The target is serine acetyltransferase from Eubacteriales.

Target sequence: MLEINMDHFRLFGNEKIAIRSFKDYRFLYMYCWRKIKAGSRMTLLYKVILKNLRRHYHIEIPYTVEIGEGFSMDHAYDITINSKAIIGKNVTMYKGSTIGCDAKGVPVLGDLVYVGLNATIVGGVRIGNNVLIAANSFVNFNVPSNSVVLGNPGQIHFKENSTKGYLLNIVR

Starting binder sequence: RSDREVLDILLDLFMEMFDVLFRQARNDDRRDGDDRRQRRVRARNRREALEIYRRAQRVVERSGASDEERRQMIEEFRELLELF

Computed backbone of the complex, before any changes:
Amino acid sequence: MLEINMDHFRLFGNEKIAIRSFKDYRFLYMYCWRKIKAGSRMTLLYKVILKNLRRHYHIEIPYTVEIGEGFSMDHAYDITINSKAIIGKNVTMYKGSTIGCDAKGVPVLGDLVYVGLNATIVGGVRIGNNVLIAANSFVNFNVPSNSVVLGNPGQIHFKENSTKGYLLNIVR
Amino acid sequence: RSDREVLDILLDLFMEMFDVLFRQARNDDRRDGDDRRQRRVRARNRREALEIYRRAQRVVERSGASDEERRQMIEEFRELLELF
């Protein structure tokens, strides 16, 4: 099962890529990104497509980022990921969210993480599994699994299944 | 024919394939209810995609590349063609 098919499942609820899927620029972006990452012989075309998408939607995800399968973007606009970030499976980033570096390093995110509208995660921090980073939250500290983070500065609240209802079509 | 020229030709053909794919995607989104027209457009686009694939095959066959290199060069064209 290819990572591209898992990303497709996160967006559309099925693994079968159709021609109409390519009208969704979120899928088109990840299709091209995954192909480049895998060393496609058509990398130059894919890079042109991604350059156009970056110019139009301001999505900045370097090919050096490690991203687990089932990655999705909600209202995909102005999303930034640092080149050295590591991101697990079934992660969603909402409009305006940022995963950035600081002097101490770059974030590592686990599985089942929702990064809300305009949320910021920066620095050499670890984000666990099943973590909801609420809209407009600022995170520069470690976040344990099964958490909700609210506010700027962010505050951690324990919650099992914190991402239920926020992460759709989870890939198993 | 140099490896650079083959790749340039293949990239142009691959761009044409994506153009057909996007055109078909727009046809799939139409909501006017004219199913007969939509079927005709889909058939035309499939024929065009197949022709692009055949052109890519000929370019690869004339390239002097090894059998494995040829399969790798054409595989992404085949993946897109199969969507039609």
């Amino acid at each position: 099962m290819l990572e591209i098919n898992m990303d497709h499942f996160r967006l559309f609820g099925n693994e079968k890529i159709a021609i109409r899927s390519f009208k969704d620029y979120r899928f088109l972006y990840m299709y091209c990104w995954r192909k480049i990452k895998a060393g496609s012989r058509m990398t130059l075309l894919y890079k042109v497509i991604l350059k156009n998408l970056r110019r139009h939607y301001h999505i900045e995800i370097p090919y050096t980022v490690e991203i687990g399968e089932g990655f999705s973007m909600d209202h995909a606009y102005d999303i930034t990921i640092n080149s050295k970030a590591i991101i697990g499976k079934n992660v969603t980033m909402y409009k305006g969210s940022t995963i950035g570096c600081d002097a101490k390093g770059v974030p590592v995110l686990g599985d089942l993480v929702y990064v809300g509208l305009n949320a910021t995660i920066v620095g050499g921090v670890r984000i666990g599994n099943n973590v909801l980073i609420a809209a407009n939250s600022f995170v520069n500290f470690n976040v344990p699994s099964n958490s909700v983070v609210l506010g700027n500065p962010g505050q951690i609240h324990f919650k099992e299944n914190s991402t239920k209802g926020y992460l759709l079509n989870i890939v198993r | 024919r140099s490896d650079r020229e083959v790749l340039d030709i293949l990239l142009d053909l691959f761009m044409e394939m994506f153009d057909v794919l996007f055109r078909q995607a727009r046809n799939d989104d139409r909501r006017d209810g004219d199913d007969r027209r939509q079927r005709r457009v889909r058939a035309r686009n499939r024929r065009e995609a197949l022709e692009i694939y055949r052109r890519a095959q000929r370019v690869v066959e004339r390239s002097g590349a090894s059998d494995e290199e040829r399969r790798q060069m054409i595989e992404e064209f085949r993946e897109l063609l199969e969507l039609f």

All structures and binding changes described here come from computational prediction, not from measurement.

## Variant 1: L21E + E76D

Honestly, the L21E + E76D mutant of the binder looked like a big step backward in predicted binding. In the starting design, the first baseline, L21 on helix 1 lay against target I19 and F22, and E76 on helix 3 hydrogen-bonded to target S40 and Y46. No reliable binding pose emerged, perhaps because glutamate put charge on a hydrophobic patch or aspartate lacked reach.

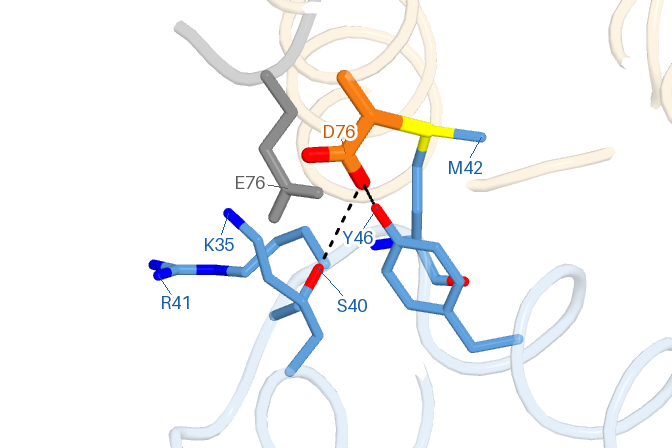
E76D near target S40 and Y46, with the old side chain gray, the new one orange and target residues blue. Throughout, dashed lines are the polar contacts of just the one model drawn; the text goes by what most predictions agree on, which may be fewer bonds.

## Variant 2: Q72W + F77I

Q72W + F77I was predicted to be strongly affinity-reducing. On helix 3, W72 traded glutamine's hydrogen bond to target R41 for packing, while I77, like the original phenylalanine, only grazed target M42. Binder L11 lost its contacts with target M42 and L44, a possible source of the penalty.

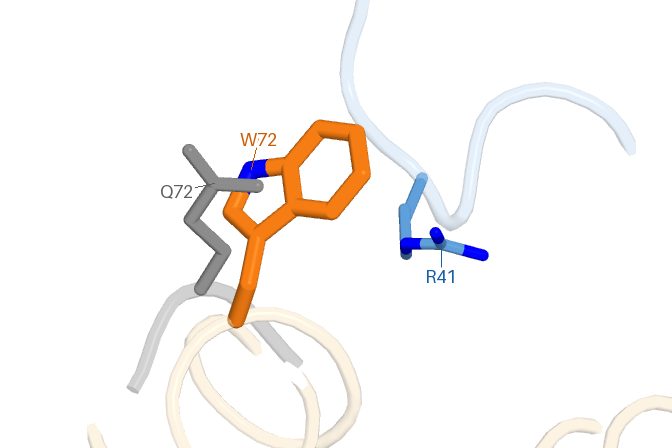
Q72W beside target R41.

## Variant 3: D29Q + E76T

With D29Q + E76T introduced, predicted affinity fell sharply. Binder D29 had formed a salt bridge with target K23, which neutral glutamine cannot do, and threonine was probably too short to replace E76's hydrogen bonds. The binder could not be placed with confidence.

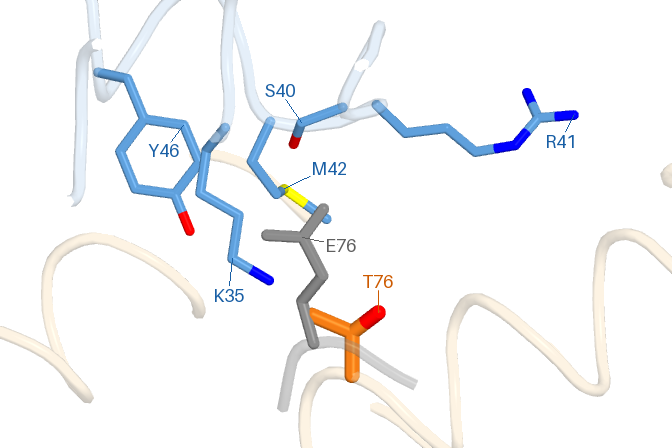
E76T laid onto the baseline pose, near target S40 and Y46.

## Variant 4: L11W + Q24M

The L11W + Q24M change badly hurt modelled binding. On helix 1, L11 had touched target M42 and L44, whereas W11 met L44 and L45. M24 kept glutamine's contact with target I19. The bulky indole may have fitted poorly, but the contacts did not clearly explain so large a drop.

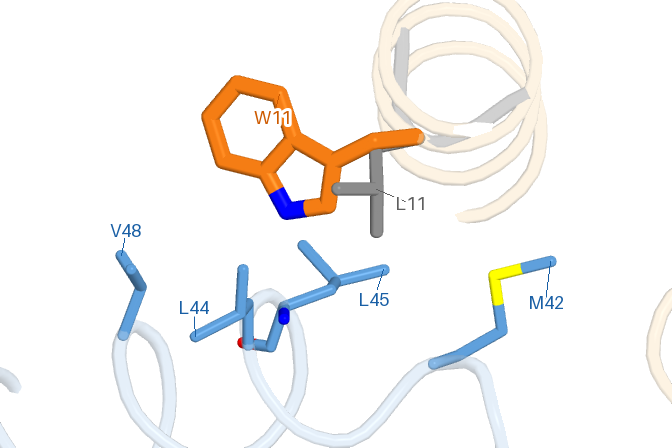
L11W near target M42, L44 and L45.

## Variant 5: E76M + L80F

E76M + L80F looked like a major setback in the prediction. Methionine gave up the carboxylate that bonded to target S40 and Y46, and phenylalanine added bulk on helix 3 where L80 had only brushed target Y31. Either could explain the lack of a credible pose.

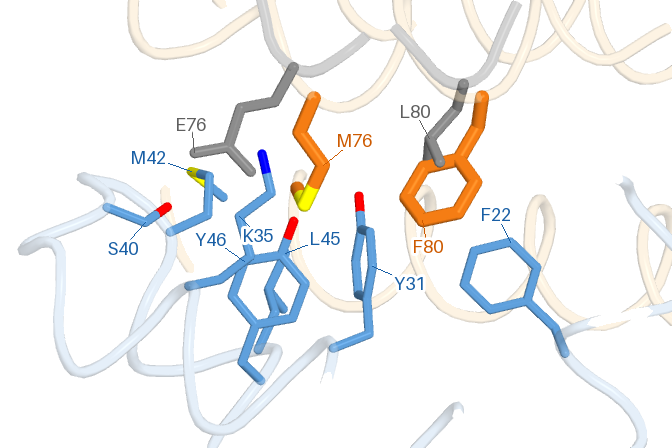
E76M + L80F near target Y31, S40 and Y46.

## Variant 6: L7W + R26D

The predicted effect of L7W + R26D was affinity-enhancing. On helix 1, L7 had made no consistent contact, but W7 reached target R41 and M42, both good partners for an aromatic ring. R26 had held a positive charge near target K23, and D26 formed a salt bridge there instead.

Binder D29 lost its own bridge to that lysine, and L11 lost contact with target M42. Either mutation could have driven the net gain, and both entered the baseline.

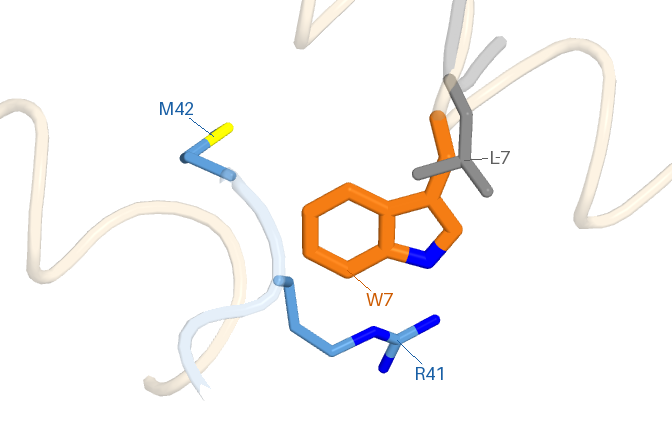
L7W beside target R41 and M42.

## Variant 7: F18E + E76Q

With F18E + E76Q introduced, computed affinity dropped steeply. Binder F18 had nestled against target F22, L45 and Y46, an unwelcoming place for a charge. Q76 kept glutamate's length but lost its charge. No dependable pose remained to show which mattered more.

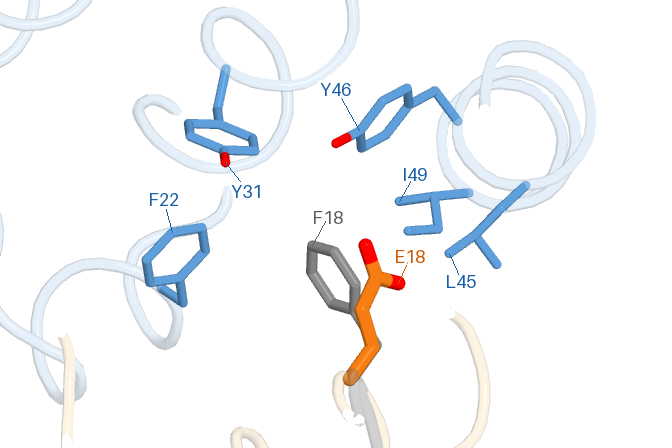
F18E laid onto the baseline pose, near target F22, L45 and Y46.

## Variant 8: E69D + Q72E

The E69D + Q72E change was about neutral for predicted binding. In this baseline, neither helix 3 position held a lasting contact. D69 stayed clear and E72 only skimmed target R41, which probably explained the tolerance. Neither mutation was carried forward.

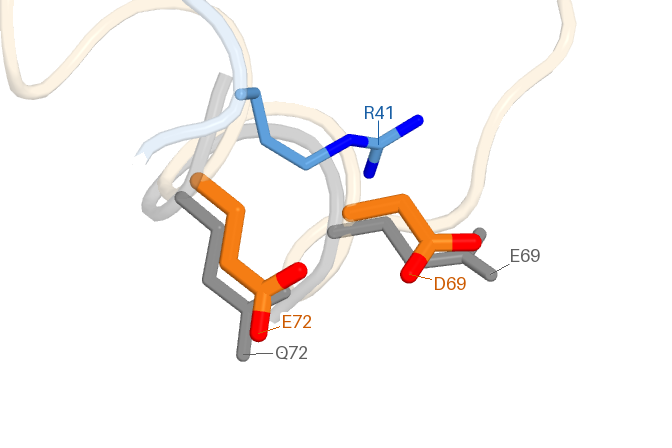
E69D + Q72E near target R41.

## Variant 9: A25Q + E79D

Honestly, A25Q + E79D looked far worse in the model. Binder A25 had fitted against target I19 and K23, where glutamine may have been too large. Shortening E79 may also have broken its salt bridge with target K35. The pose became uncertain.

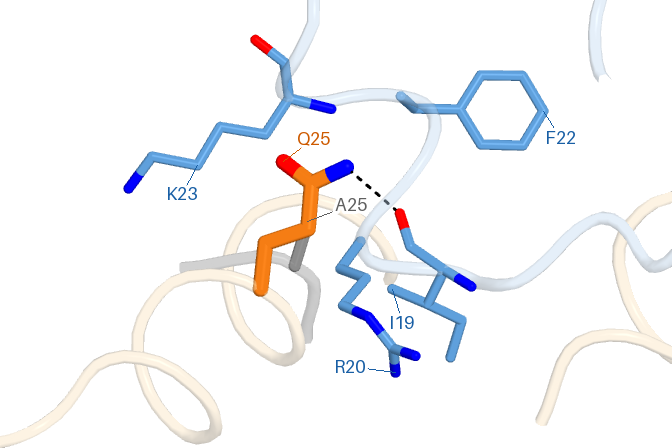
A25Q near target I19 and K23.

## Variant 10: D26E + L80Y

D26E + L80Y came out as strongly affinity-reducing in the prediction. Glutamate kept the charge of D26, which paired with target K23, but added length. Tyrosine put a large ring where leucine had lightly touched target Y31. Without a trustworthy pose, the cause stayed unresolved.

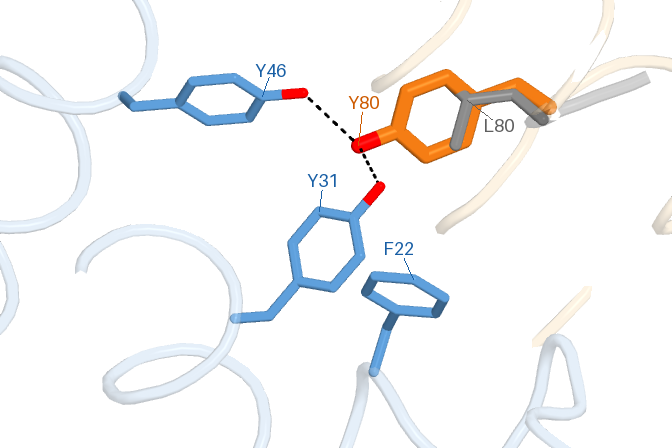
L80Y near target F22, Y31 and Y46.

## Variant 11: M15H + F84M

With M15H + F84M introduced, predicted affinity fell. H15 on helix 1 still touched target L45, and M84 at the binder's C-terminus still touched target I19. Histidine's polarity or the loss of the phenyl ring may have made these contacts less favorable.

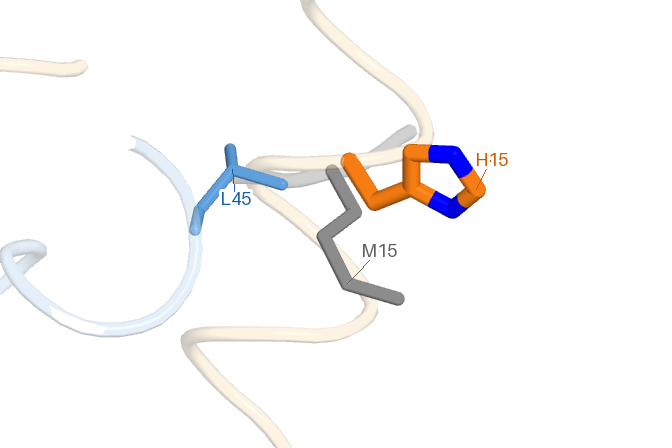
M15H beside target L45.

## Variant 12: F14A + L21A

The F14A + L21A change severely hurt predicted binding. Binder F14 had covered target M42, L45 and Y46, and L21 had covered target I19 and F22. Trimming both to methyl groups probably removed too much hydrophobic surface, and no convincing pose was found.

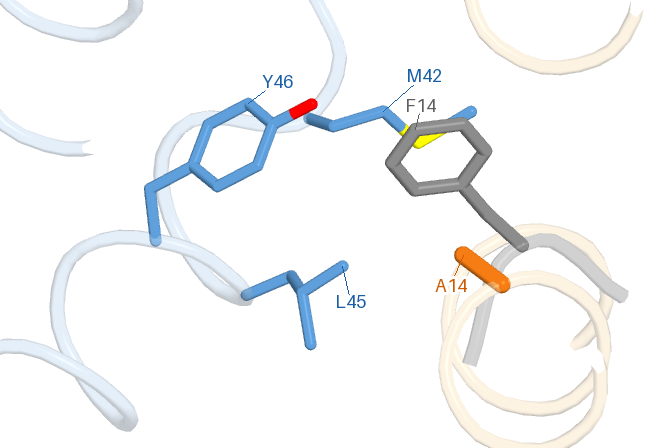
F14A near target M42, L45 and Y46.

## Variant 13: F14W + A25V

The F14W + A25V mutant looked like a large step backward in computed binding. Both enlarged residues kept their partners, but binder M15 lost target L45, F18 lost target F22, and D26 ceded its bridge with target K23 to D29. The added bulk may have nudged helix 1 out of its close fit.

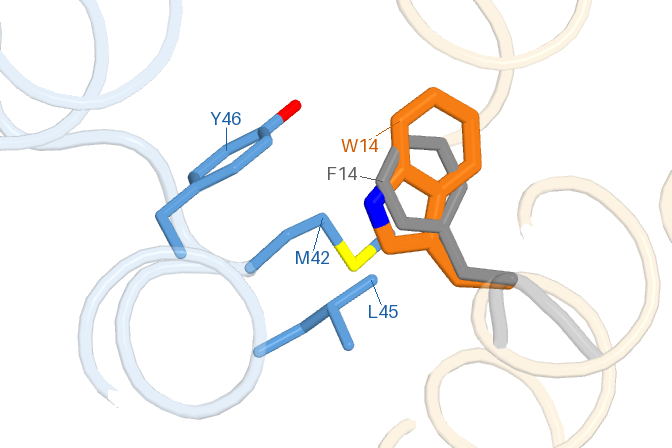
F14W against target M42, L45 and Y46.

## Variant 14: L21E + F22H

For L21E + F22H, the prediction was a heavy loss of affinity. Binder L21 had rested on target I19 and F22, and binder F22 on target L28. Making both polar probably spoiled this nonpolar contact, and the binder had no well-defined pose.

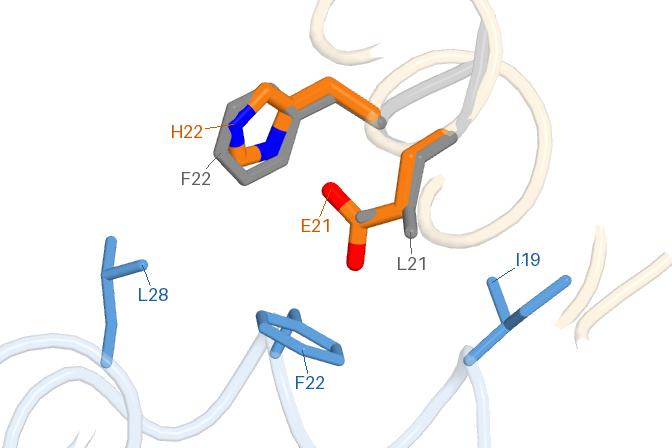
L21E + F22H laid onto the baseline pose, near target I19, F22 and L28.

## Variant 15: M15A + Q72E

With M15A + Q72E introduced, predicted affinity rose. A15 only grazed target L45, where methionine had packed, and position 72 made no stable contact before or after. Binder L11 regained target M42.

A small, nonpolar residue at 15 may have let helix 1 settle, which histidine might not allow. Q72E had made little difference alongside E69D, hinting at M15A as the cause, but neither was tested alone. Both joined the baseline.

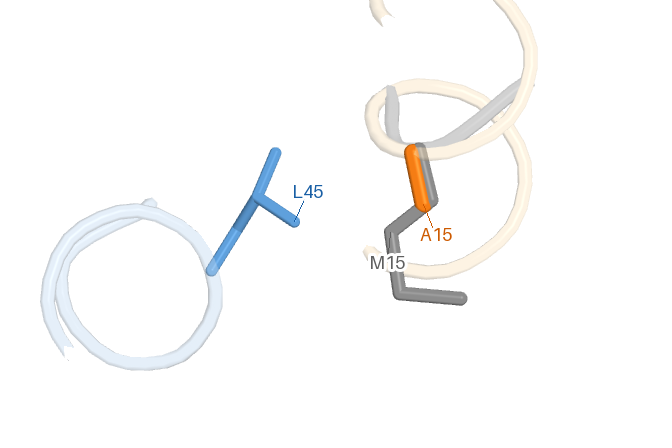
M15A beside target L45.

## Variant 16: D26N + L80Y

The D26N + L80Y change greatly weakened modelled binding. N26 made a hydrogen bond to target K23 in place of the salt bridge. Y80 went well beyond leucine's light touch, packing against target F22 and Y31 and hydrogen-bonding to Y31 and Y46. The lost charge or crowding by the ring may have outweighed those new contacts.

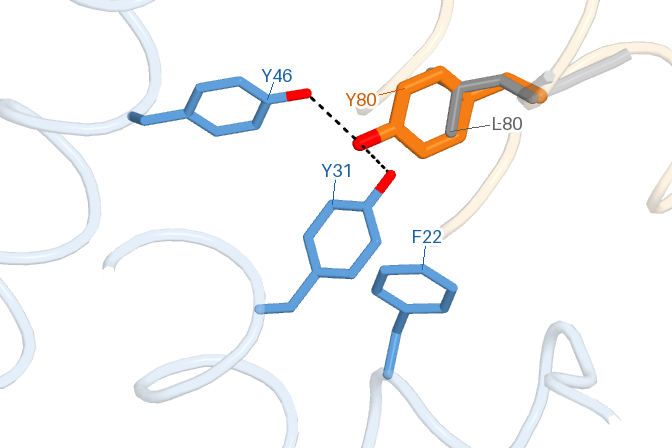
L80Y among target F22, Y31 and Y46.

## Variant 17: F22R + M73L

Honestly, F22R + M73L looked like a substantial decline in predicted binding. Arginine lost the contact that binder F22 had made with target L28, and binder D29 gained a salt bridge with target K23 but stopped packing against it. On helix 3, L73 leaned on target R41, where methionine had brushed M42. Losing the aromatic contact was a plausible cause.

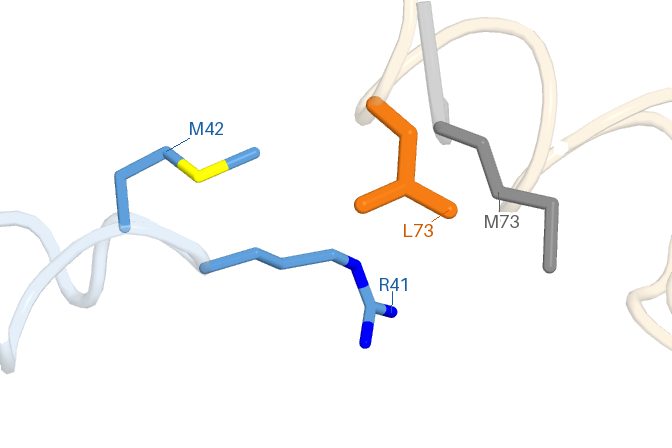
M73L near target R41 and M42.

## What the predictions favor

The best design was variant 15, carrying L7W + M15A + R26D + Q72E. It had a confidently modelled interface and far better predicted binding than the start.

Final binder sequence: RSDREVWDILLDLFAEMFDVLFRQADNDDRRDGDDRRQRRVRARNRREALEIYRRAQRVVERSGASDEERREMIEEFRELLELF

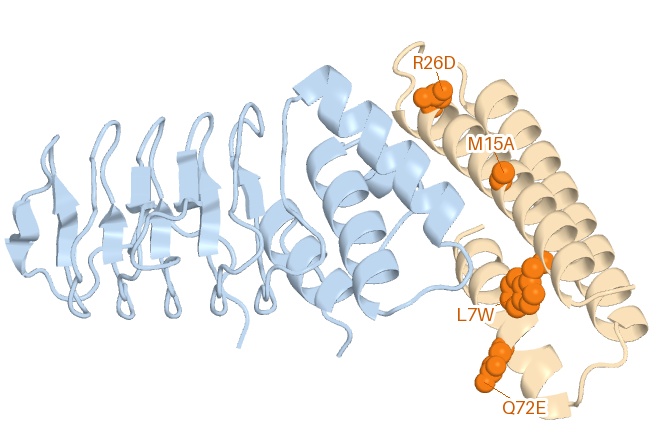
The final complex, with the target pale blue, the binder pale orange and side chains that differ from the start as orange spheres.

Because mutations came in pairs, preferences at single positions are inferences. The predictions favor a hydrophobic face on binder helix 1, with L11, F14 and F18 covering the target's M42, L44, L45 and Y46, L21 on target F22, and binder F22 on target L28. Binder L83 and F84 add nonpolar cover around target I19. They also favor an aromatic residue at binder position 7 against target R41, and small alanines at 15 and 25.

Around this core, the predictions favor acidic binder residues: D26 for target K23, E79 for target K35, and E76 for hydrogen bonds to target S40 and Y46. Every variant that replaced E76 lost its reliable pose, whereas positions 69 and 72 tolerated acidic substitutions.

The predictions argue against polar or charged residues at binder positions 18, 21 and 22, against trimming 14 and 21 together, and against extra bulk at 11, 14, 25 or 80, even when it adds contacts.